# Shaping a minibinder against a MarR family regulator

The starting design is a helical minibinder of 94 residues that rests its first two helices against a MarR family transcriptional regulator from Pseudomonadota.

Target sequence: MSESASPAPGSNPAPGTSAEPGSGSGSRPNPARGEDGKSLRLERFLPYRLSILANRISSTLARAYAETFDLTIPEWRVMAVLGRFAPLTANAICEATQMDKVTVSRAVQRLERARRIERTTDAADRRRVLLRLSADGLDVYGRIAPLALDYEERLIADLTPEERDALVLLIDRLTDMAARTEV

Starting binder: SLIELPQELRVKFLIVKGIILDDAKDPKKGQKAVKELSKAFADMMMKVQGKSKEEIRKIIEEFKKKAEEILKKYGIKVEEHMQKLMDIAYQLVQ

Here is the predicted structure of the unmutated complex.
């Protein structure tokens, strides 16, 4: 049974939760529930749909930079976060990209060998290693970022301004709901 | 109250979580702390929607109390991290 383990506030029907069998009050049918009530209709399951969409977008955008700049998707994600928010520690990069430590560590090593990022020391704590884009890294970032922005505009070109605003709002709401919803 | 400001603050919060993980002596306690902080931060962000500045200040104080409790619970230095968290939170009323 693929029931949400973390019912969001207000997502459950109010007084009808102790209702007799057969009462349909208050709940919307879950489109992702299979006919047997125990399986997933995966194609209707929002976490799957979001994952597939994000992967398709990332793979398509990568065609604009991967061969030309010899970058993987994780490496570009590290560069993008540093381009906006540097200097950062490796753990801050993991959190900001939602990538695991092994993936980030591998990407950082490759970017360092390519001389696209560099280390500095934190004045407040000499044990803390901070990362930033090098001069070469900033040049690469400056060449990719316009391509990424052009892709985004084309991706959403057929959405109305109202649909674009709603999409952003819903992504923000789901982000907060995911942070507090437990299994 | 711009749509763009809340988005930036969410990323800044993710960055502070990373700093907390860096500073935690016990990695498992650090992970538990940032998980609880994430819930508290998300609760704040959801509560402030559509509220007056005065109401938002009260919600920020609730978050402050919760965050202090979480950091103390897991043995994480309070002063440095609370400053970063409050720098983020007070932007909601600027």
């Amino acid at each position: 049974m693929s029931e949400s383990a973390s019912p969001a506030p207000g997502s459950n029907p109010a007084p009808g939760t102790s209702a007799e069998p057969g009462s349909g009050s208050g709940s919307r049918p879950n489109p992702a529930r299979g006919e047997d009530g125990k399986s997933l209709r995966l194609e209707r399951f929002l976490p799957y749909r979001l994952s597939i969409l994000a992967n398709r977008i990332s793979s398509t955008l990568a065609r604009a930079y991967a061969e030309t700049f010899d970058l993987t998707i994780p490496e570009w994600r590290v560069m993008a976060v540093l381009g906006r928010f540097a200097p950062l520690t490796a753990n801050a990069i993991c959190e900001a990209t939602q990538m695991d430590k092994v993936t980030v560590s591998r990407a950082v090593q490759r970017l360092e060998r390519a001389r696209r990022i560099e280390r500095t020391t934190d004045a407040a704590d000499r044990r803390r290693v901070l990362l930033r884009l090098s001069a070469d890294g900033l040049d690469v970032y400056g060449r990719i970022a316009p391509l990424a922005l052009d892709y985004e505009e084309r991706l959403i070109a057929d959405l109305t301004p109202e649909e674009r605003d709603a999409l952003v709002l819903l992504i923000d709401r789901l982000t907060d709901m995911a942070a507090r919803t437990e299994v | 109250s711009l749509i763009e400001l809340p988005q930036e603050l969410r990323v800044k919060f993710l960055i502070v979580k990373g700093i907390i993980l860096d500073d935690a002596k016990d990695p498992k306690k650090g992970q538990k702390a940032v998980k609880e902080l994430s819930k508290a931060f998300a609760d704040m962000m959801m509560k402030v929607q559509g509220k007056s500045k005065e109401e938002i200040r009260k919600i920020i104080e609730e978050f402050k109390k919760k965050a202090e409790e979480i950091l103390k619970k897991y043995g994480i230095k309070v002063e440095e991290h609370m400053q970063k968290l409050m720098d983020i939170a007070y932007q909601l009323v600027q």

Along the binder's first helix, Glu8 pairs with target Arg84, and Arg10 meets the acidic target residues Asp172 and Asp176. Binder Val11, Leu14 and Ile15 cover a nonpolar patch formed by target Phe85, Leu88 and Ala96. Farther along, binder Lys17 meets target Glu95, and binder Asp22 hydrogen-bonds to target Thr89 and Asn91. The second helix lies against the target's C-terminal stretch, from Asp176 to Glu182.

All structures and mutation effects here come from computational prediction, not from measurement. Each variant mutates the best binder so far, called the incumbent, and is compared with it.

## The first helix and its charged neighbours

Binder Asp23 forms a salt bridge with target Arg128 but also sits near the like charge of target Asp125. What does Asp23Tyr do? The predicted effect is negative. The tyrosine rests against Arg128 and binder Asp22 takes over the salt bridge, while binder Glu8 loses its pairing with target Arg84. That rearrangement may cost more than the ring adds.

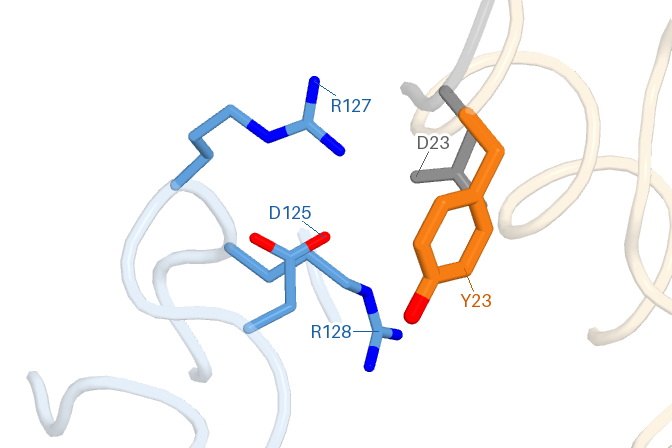
Asp23Tyr is shown with the old side chain in gray, the new one in orange, and target Asp125, Arg127 and Arg128 in blue. The close-ups each come from a single predicted structure, whose polar contacts are dashed; the text follows the consensus of the predictions, so the two can differ.

How does the binder fare with Arg10Phe, Val11Met and Asp23Asn together? On the target, Arg10 pairs with Asp172 and Asp176, Val11 touches Phe85, and Asp23 pairs with Arg128. The variant comes out far behind in the prediction and cannot be placed reliably on the target. Removing a positive charge from an acidic patch is a plausible cause, but no mutation can be singled out.

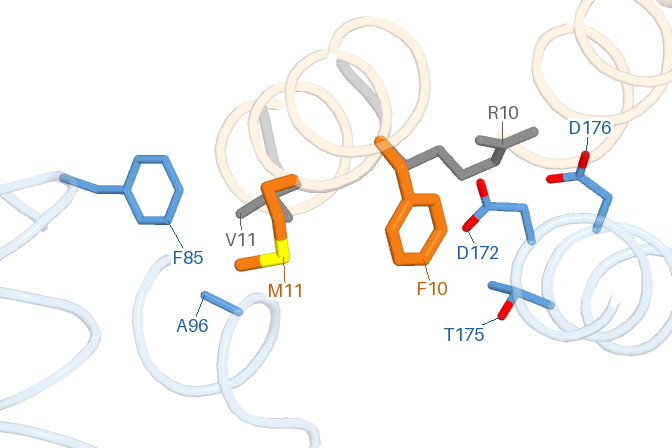
Arg10Phe and Val11Met appear with target Phe85, Ala96, Asp172 and Asp176.

What about Ile3Thr, Arg10Asn and Lys17Tyr? Ile3 has no lasting contact, whereas Arg10 bridges to the target's aspartates and Lys17 to its Glu95. Predicted affinity decreases sharply, again with no dependable binding pose. The loss of positive charges facing acidic residues may be responsible, though their shares cannot be separated.

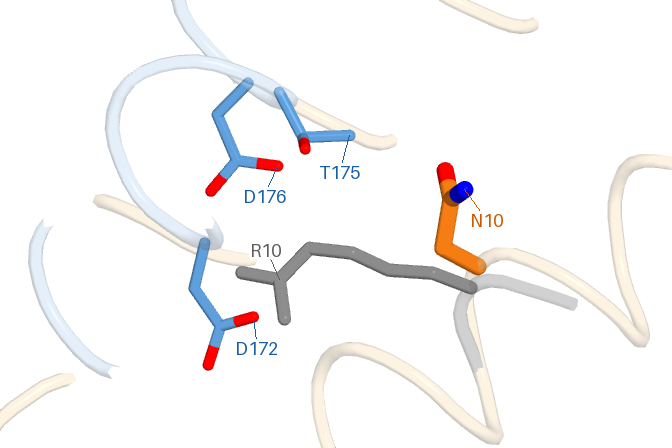
Arg10Asn is drawn beside target Asp172, Thr175 and Asp176.

What happens with Arg10Gln alone, which offers those same aspartates a polar but neutral side chain? It is predicted to be very harmful. Glutamine hydrogen-bonds to target Asp176, but the salt bridges vanish, and binder Lys39 no longer leans on target Arg180. With the position isolated, the likely lesson is that a hydrogen bond cannot replace arginine's charge and reach.

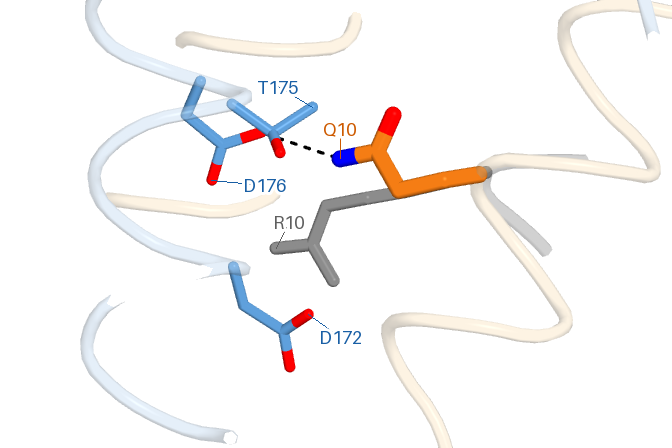
Arg10Gln is shown with target Asp172, Thr175 and Asp176.

Does it pay to trim Asp23 with Asp23Ala, removing both its attraction to target Arg128 and its repulsion from target Asp125? This variant comes out behind in the prediction. Alanine makes no stable contact, although binder Asp43 settles against target Arg180. In this sequence, the aspartate seems to offer something that alanine does not.

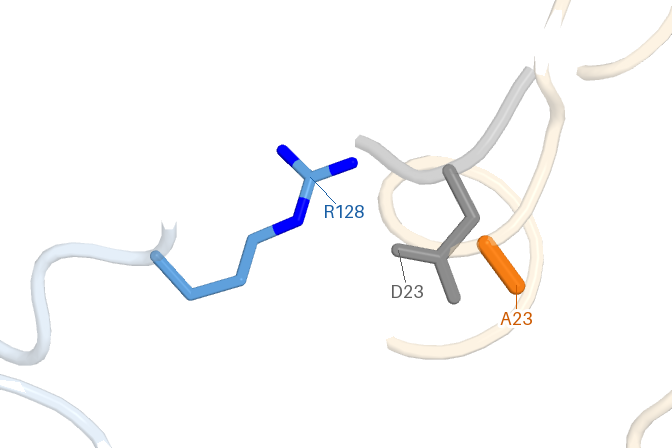
Asp23Ala is drawn with target Arg128.

Binder Gln7 only grazes target Val168 and Asp172. How does Gln7Arg, a further positive charge near the acidic patch, turn out? Predicted affinity decreases. The new arginine merely brushes Val168, and the salt bridges from binder Glu8 to target Arg84 and from binder Arg10 to target Asp172 are lost. It may unsettle its neighbours without finding a partner of its own.

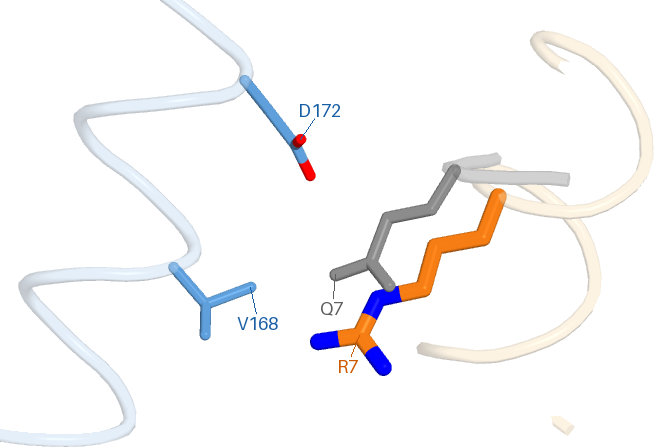
Gln7Arg appears beside target Val168 and Asp172.

## The middle and far end of the first helix

Binder Gly18 lies in light contact with target Thr89, Asn91, Ala92 and Glu95. What comes of giving it a polar side chain through Gly18Gln? The predicted effect is strongly negative, and no trustworthy pose emerges. Glycine probably lets the helix approach the target so closely that glutamine has no room. The starting design is still the incumbent.

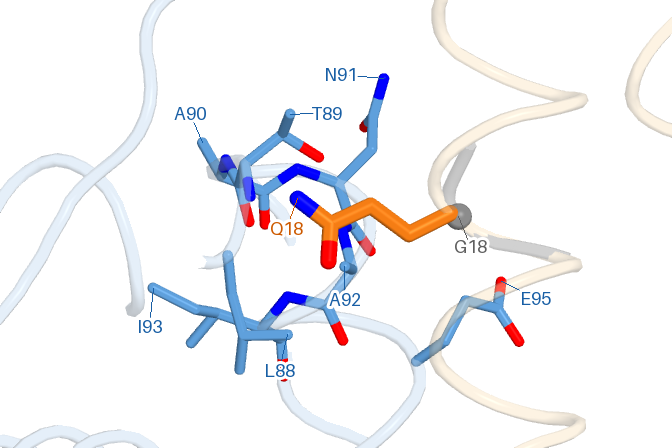
Gly18Gln is laid onto the earlier design's pose, among target Thr89, Asn91, Ala92 and Glu95.

What do Val11Met, Lys12Arg and Ile19Glu do together? Val11 sits against target Phe85, Lys12 has no regular partner, and Ile19 skims target Arg128. The variant comes out ahead in the prediction and becomes the incumbent, carrying all three mutations forward.

Met11 reaches target Ala96 as well as Phe85, and Arg12 also lies against Phe85, despite the nearby positive charge of target Arg84. Glu19 makes no lasting contact, and binder Lys39 loses its packing against target Arg180. Fuller coverage of the nonpolar patch may explain the gain, but the credit belongs to the group. Val11Met also appears in the Arg10Phe variant, a reminder that a combined result says little about any one member.

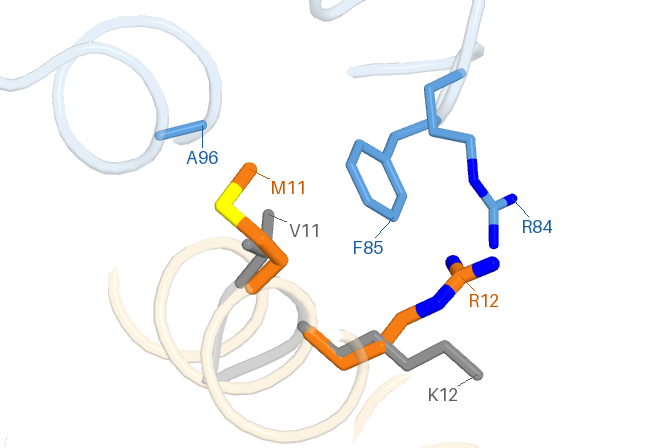
Val11Met and Lys12Arg are shown with target Arg84, Phe85 and Ala96.

In this incumbent, Asp23 still pairs with target Arg128 near Asp125. What is the effect of Asp23Ile? It is predicted to be harmless but no help, so aspartate stays. Isoleucine has no persistent contact, which suggests that the salt bridge is dispensable here. The contacts do not explain why alanine fares worse, and both the side chain and the surrounding sequence differ between the two variants.

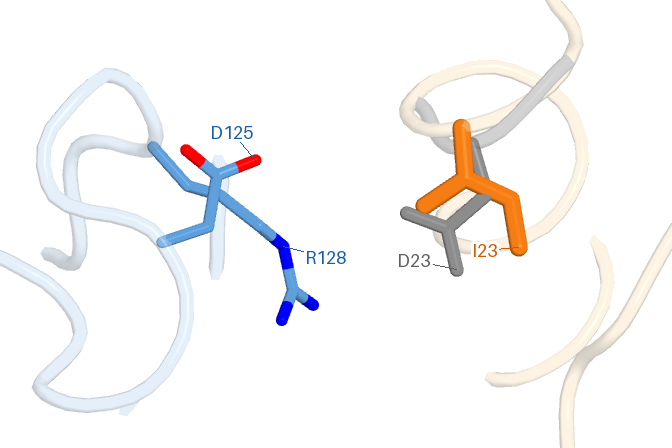
Asp23Ile is drawn with target Asp125 and Arg128.

Binder Asp22 nestles against target Thr89 and Asn91 and hydrogen-bonds to both. How does the longer, neutral side chain of Asp22Gln suit this spot? The mutation is predicted to be harmful. Glutamine still touches both residues but bonds only to Asn91, and a new salt bridge from binder Glu80 to target Arg128 does not make up the difference. The extra length probably spoils the geometry at Thr89.

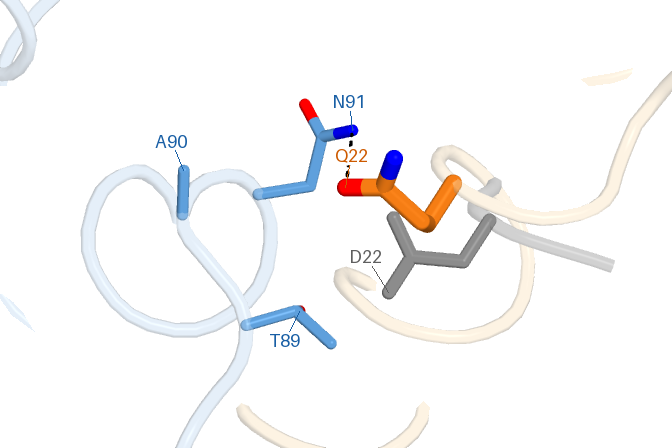
Asp22Gln appears with target Thr89, Ala90 and Asn91.

And Asp22Thr, which offers the same partners a short side chain with a hydroxyl? Predicted affinity is about unchanged, and the incumbent stands. Threonine hydrogen-bonds to both Thr89 and Asn91, though it fits less snugly against Asn91, and binder Glu19 gains a bond to Thr89. Taken together, the variants at position 22 suggest that well-placed hydrogen bonds matter more than charge.

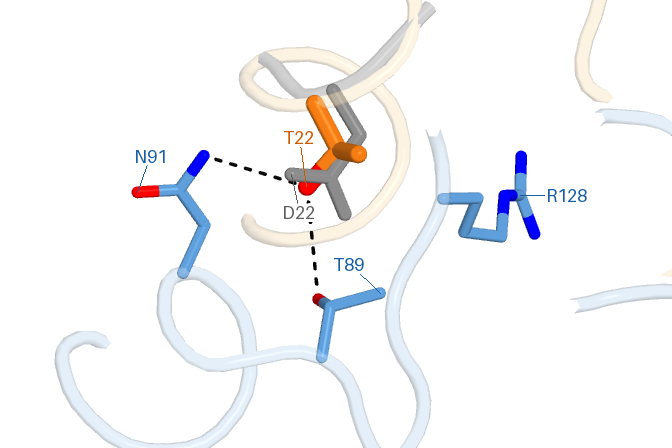
Asp22Thr is shown with target Thr89, Asn91 and Arg128.

Binder Leu14 rests on target Glu95 and Ala96. Does the more flexible side chain of Leu14Met change anything? The prediction puts the variant level with the incumbent, so leucine remains. Met14 touches the same residues, while binder Met11 loses its contact with Ala96. Either nonpolar side chain appears able to fill this space.

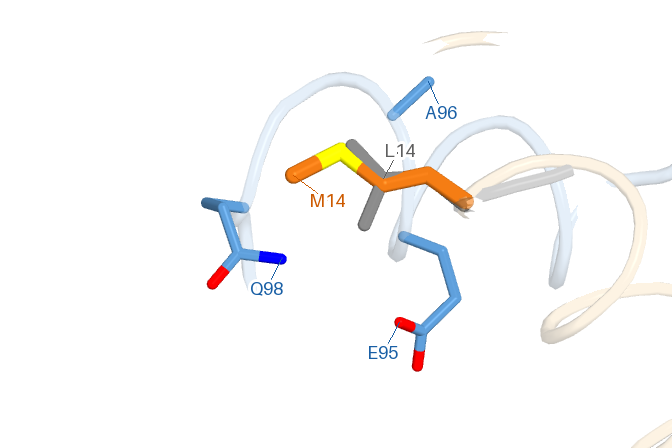
Leu14Met is drawn beside target Glu95, Ala96 and Gln98.

Binder Lys17 lies along target Glu95 and forms a salt bridge with it. What follows from Lys17Arg, which keeps the charge? Predicted affinity increases, and Arg17 joins the incumbent. The contacts are of the same kind as before, so they do not explain the gain by themselves. Arginine's broad, flat guanidinium group may meet the carboxylate with better geometry than lysine's amine.

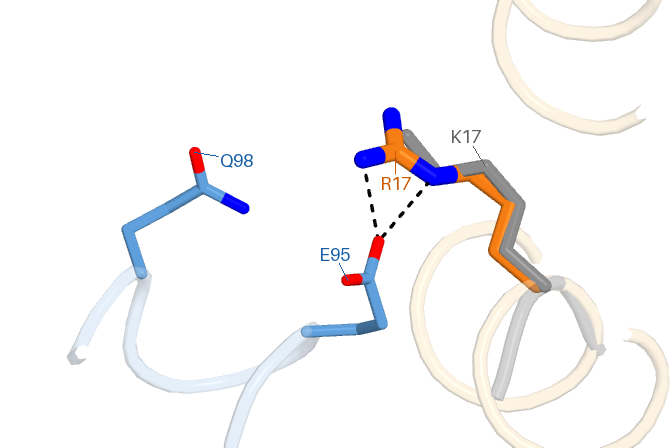
Lys17Arg appears with target Glu95 and Gln98.

## The second helix and the start of the first

Met45, in the binder's second helix, makes only glancing contact with target Asp176. What happens when Met45Gly removes its side chain? The predicted effect is negative. Glycine has no consistent contact, but so little is lost at the interface that the cause may lie within the binder: glycine tends to destabilize helices and can leave a gap in their packing.

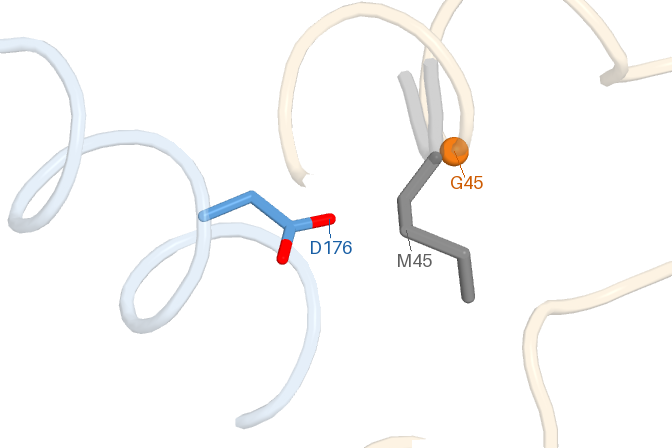
Met45Gly is shown with target Asp176.

How do Arg10Tyr, Lys35Glu and Glu80Asp fare as a set? Arg10 faces the target's acidic patch, Lys35 in the second helix pairs with target Glu182, and Glu80 in the binder's fourth helix just reaches target Arg128. The set is predicted to be very harmful.

Tyr10 lies against target Thr175, while Glu35 and Asp80 hold no contact. Binder Ile3 newly touches target Asp165 and Val168 without rescuing the variant. Lost charge pairing is a likely cause, in line with Arg10Gln, although the charge reversal at position 35 could also contribute.

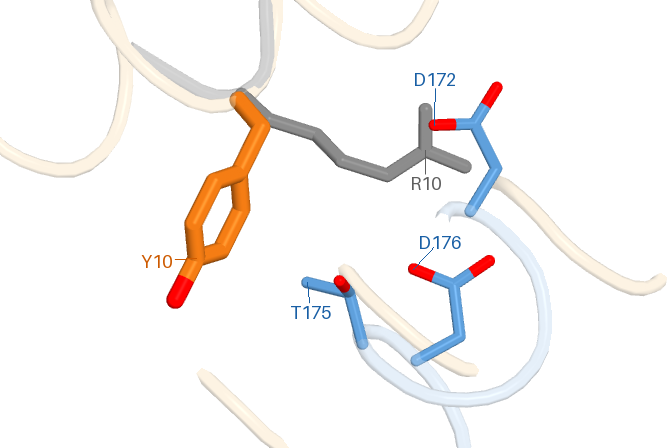
Arg10Tyr is drawn with target Asp172, Thr175 and Asp176.

Binder Pro6, near the start of the first helix, has no sustained contact with the target. Does Pro6Met matter? The mutation is predicted to be helpful and is carried into the incumbent. Methionine also stays clear of the target, although binder Lys39 regains its packing against target Arg180. The effect is presumably indirect, perhaps because replacing the rigid proline lets the helix adjust.

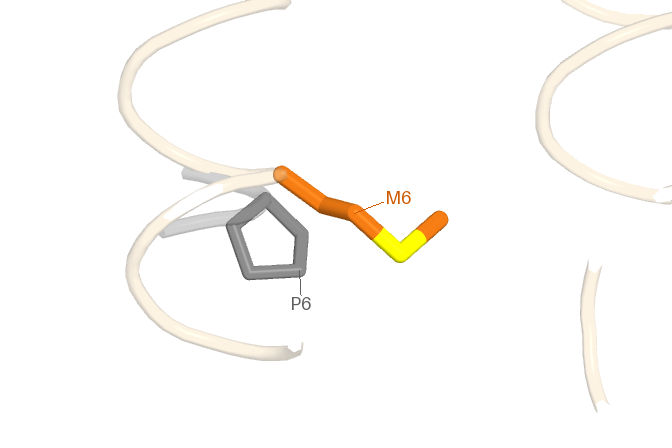
Pro6Met is shown with no target residue close enough to draw.

What results from Met11Lys, Asp43Gln and Met46Trp? On the target, Met11 covers Phe85 and Ala96, Asp43 pairs with Arg180, and Met46 lies across Asp176, Met177 and Arg180. The variant falls far behind in the prediction and is dropped.

Lys11 keeps methionine's contacts and adds a hydrogen bond to the Ala96 backbone, but Gln43 and Trp46 only brush Arg180. A loosened second helix may be the cause, as may the cost of placing a charge on a nonpolar patch. This variant cannot distinguish between them.

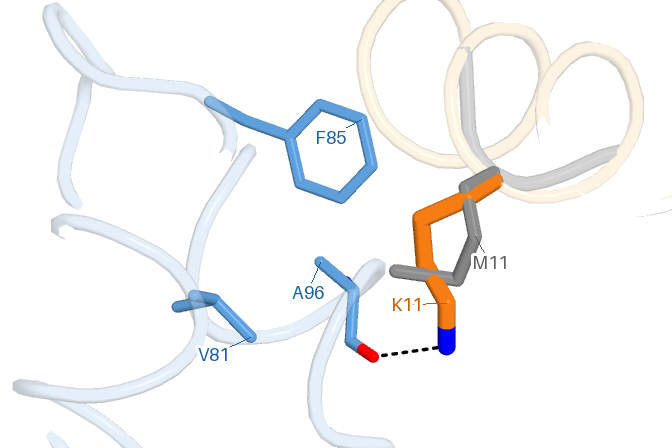
Met11Lys appears with target Val81, Phe85 and Ala96.

## The whole interface

The best design overall carries Pro6Met, Val11Met, Lys12Arg, Lys17Arg and Ile19Glu. It comes out far ahead of the start in the prediction, with a confidently modelled interface. Binder Arg10 now bridges only to target Asp176, while binder Gln7 hydrogen-bonds to target Asp172.

Final binder: SLIELMQELRMRFLIVRGEILDDAKDPKKGQKAVKELSKAFADMMMKVQGKSKEEIRKIIEEFKKKAEEILKKYGIKVEEHMQKLMDIAYQLVQ

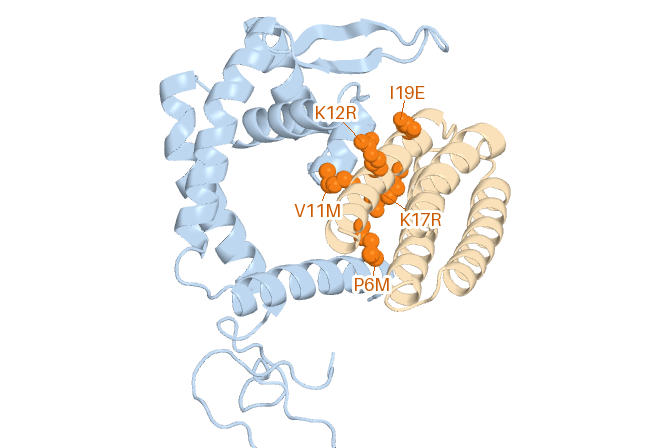
The final complex is shown with the target in pale blue, the binder in pale orange, and side chains that differ from the start as orange spheres.

## What this target wants from a binder

The predictions favor arginine opposite the target's acidic residues, at binder position 10 near Asp172 and Asp176 and at position 17 against Glu95. Between them, they favor nonpolar coverage of target Phe85, Leu88 and Ala96, supplied by binder Met11, Ile15 and either leucine or methionine at 14, with Arg12 alongside. Position 22 suits a short polar residue, aspartate or threonine, that bonds to both target Thr89 and Asn91.

In the second helix, the favored design keeps Lys39, Asp43 and Met46 against the target's C-terminal stretch, although none is tested alone. Away from the main contacts, methionine is preferred to proline at binder position 6 and to glycine at 45.

The predictions argue against neutralizing binder Arg10, crowding Gly18, lengthening Asp22 or putting arginine at position 7, and no replacement tried for Asp23 brings a gain. They favor refining side chains that already complement the target while preserving the helices that hold them in place.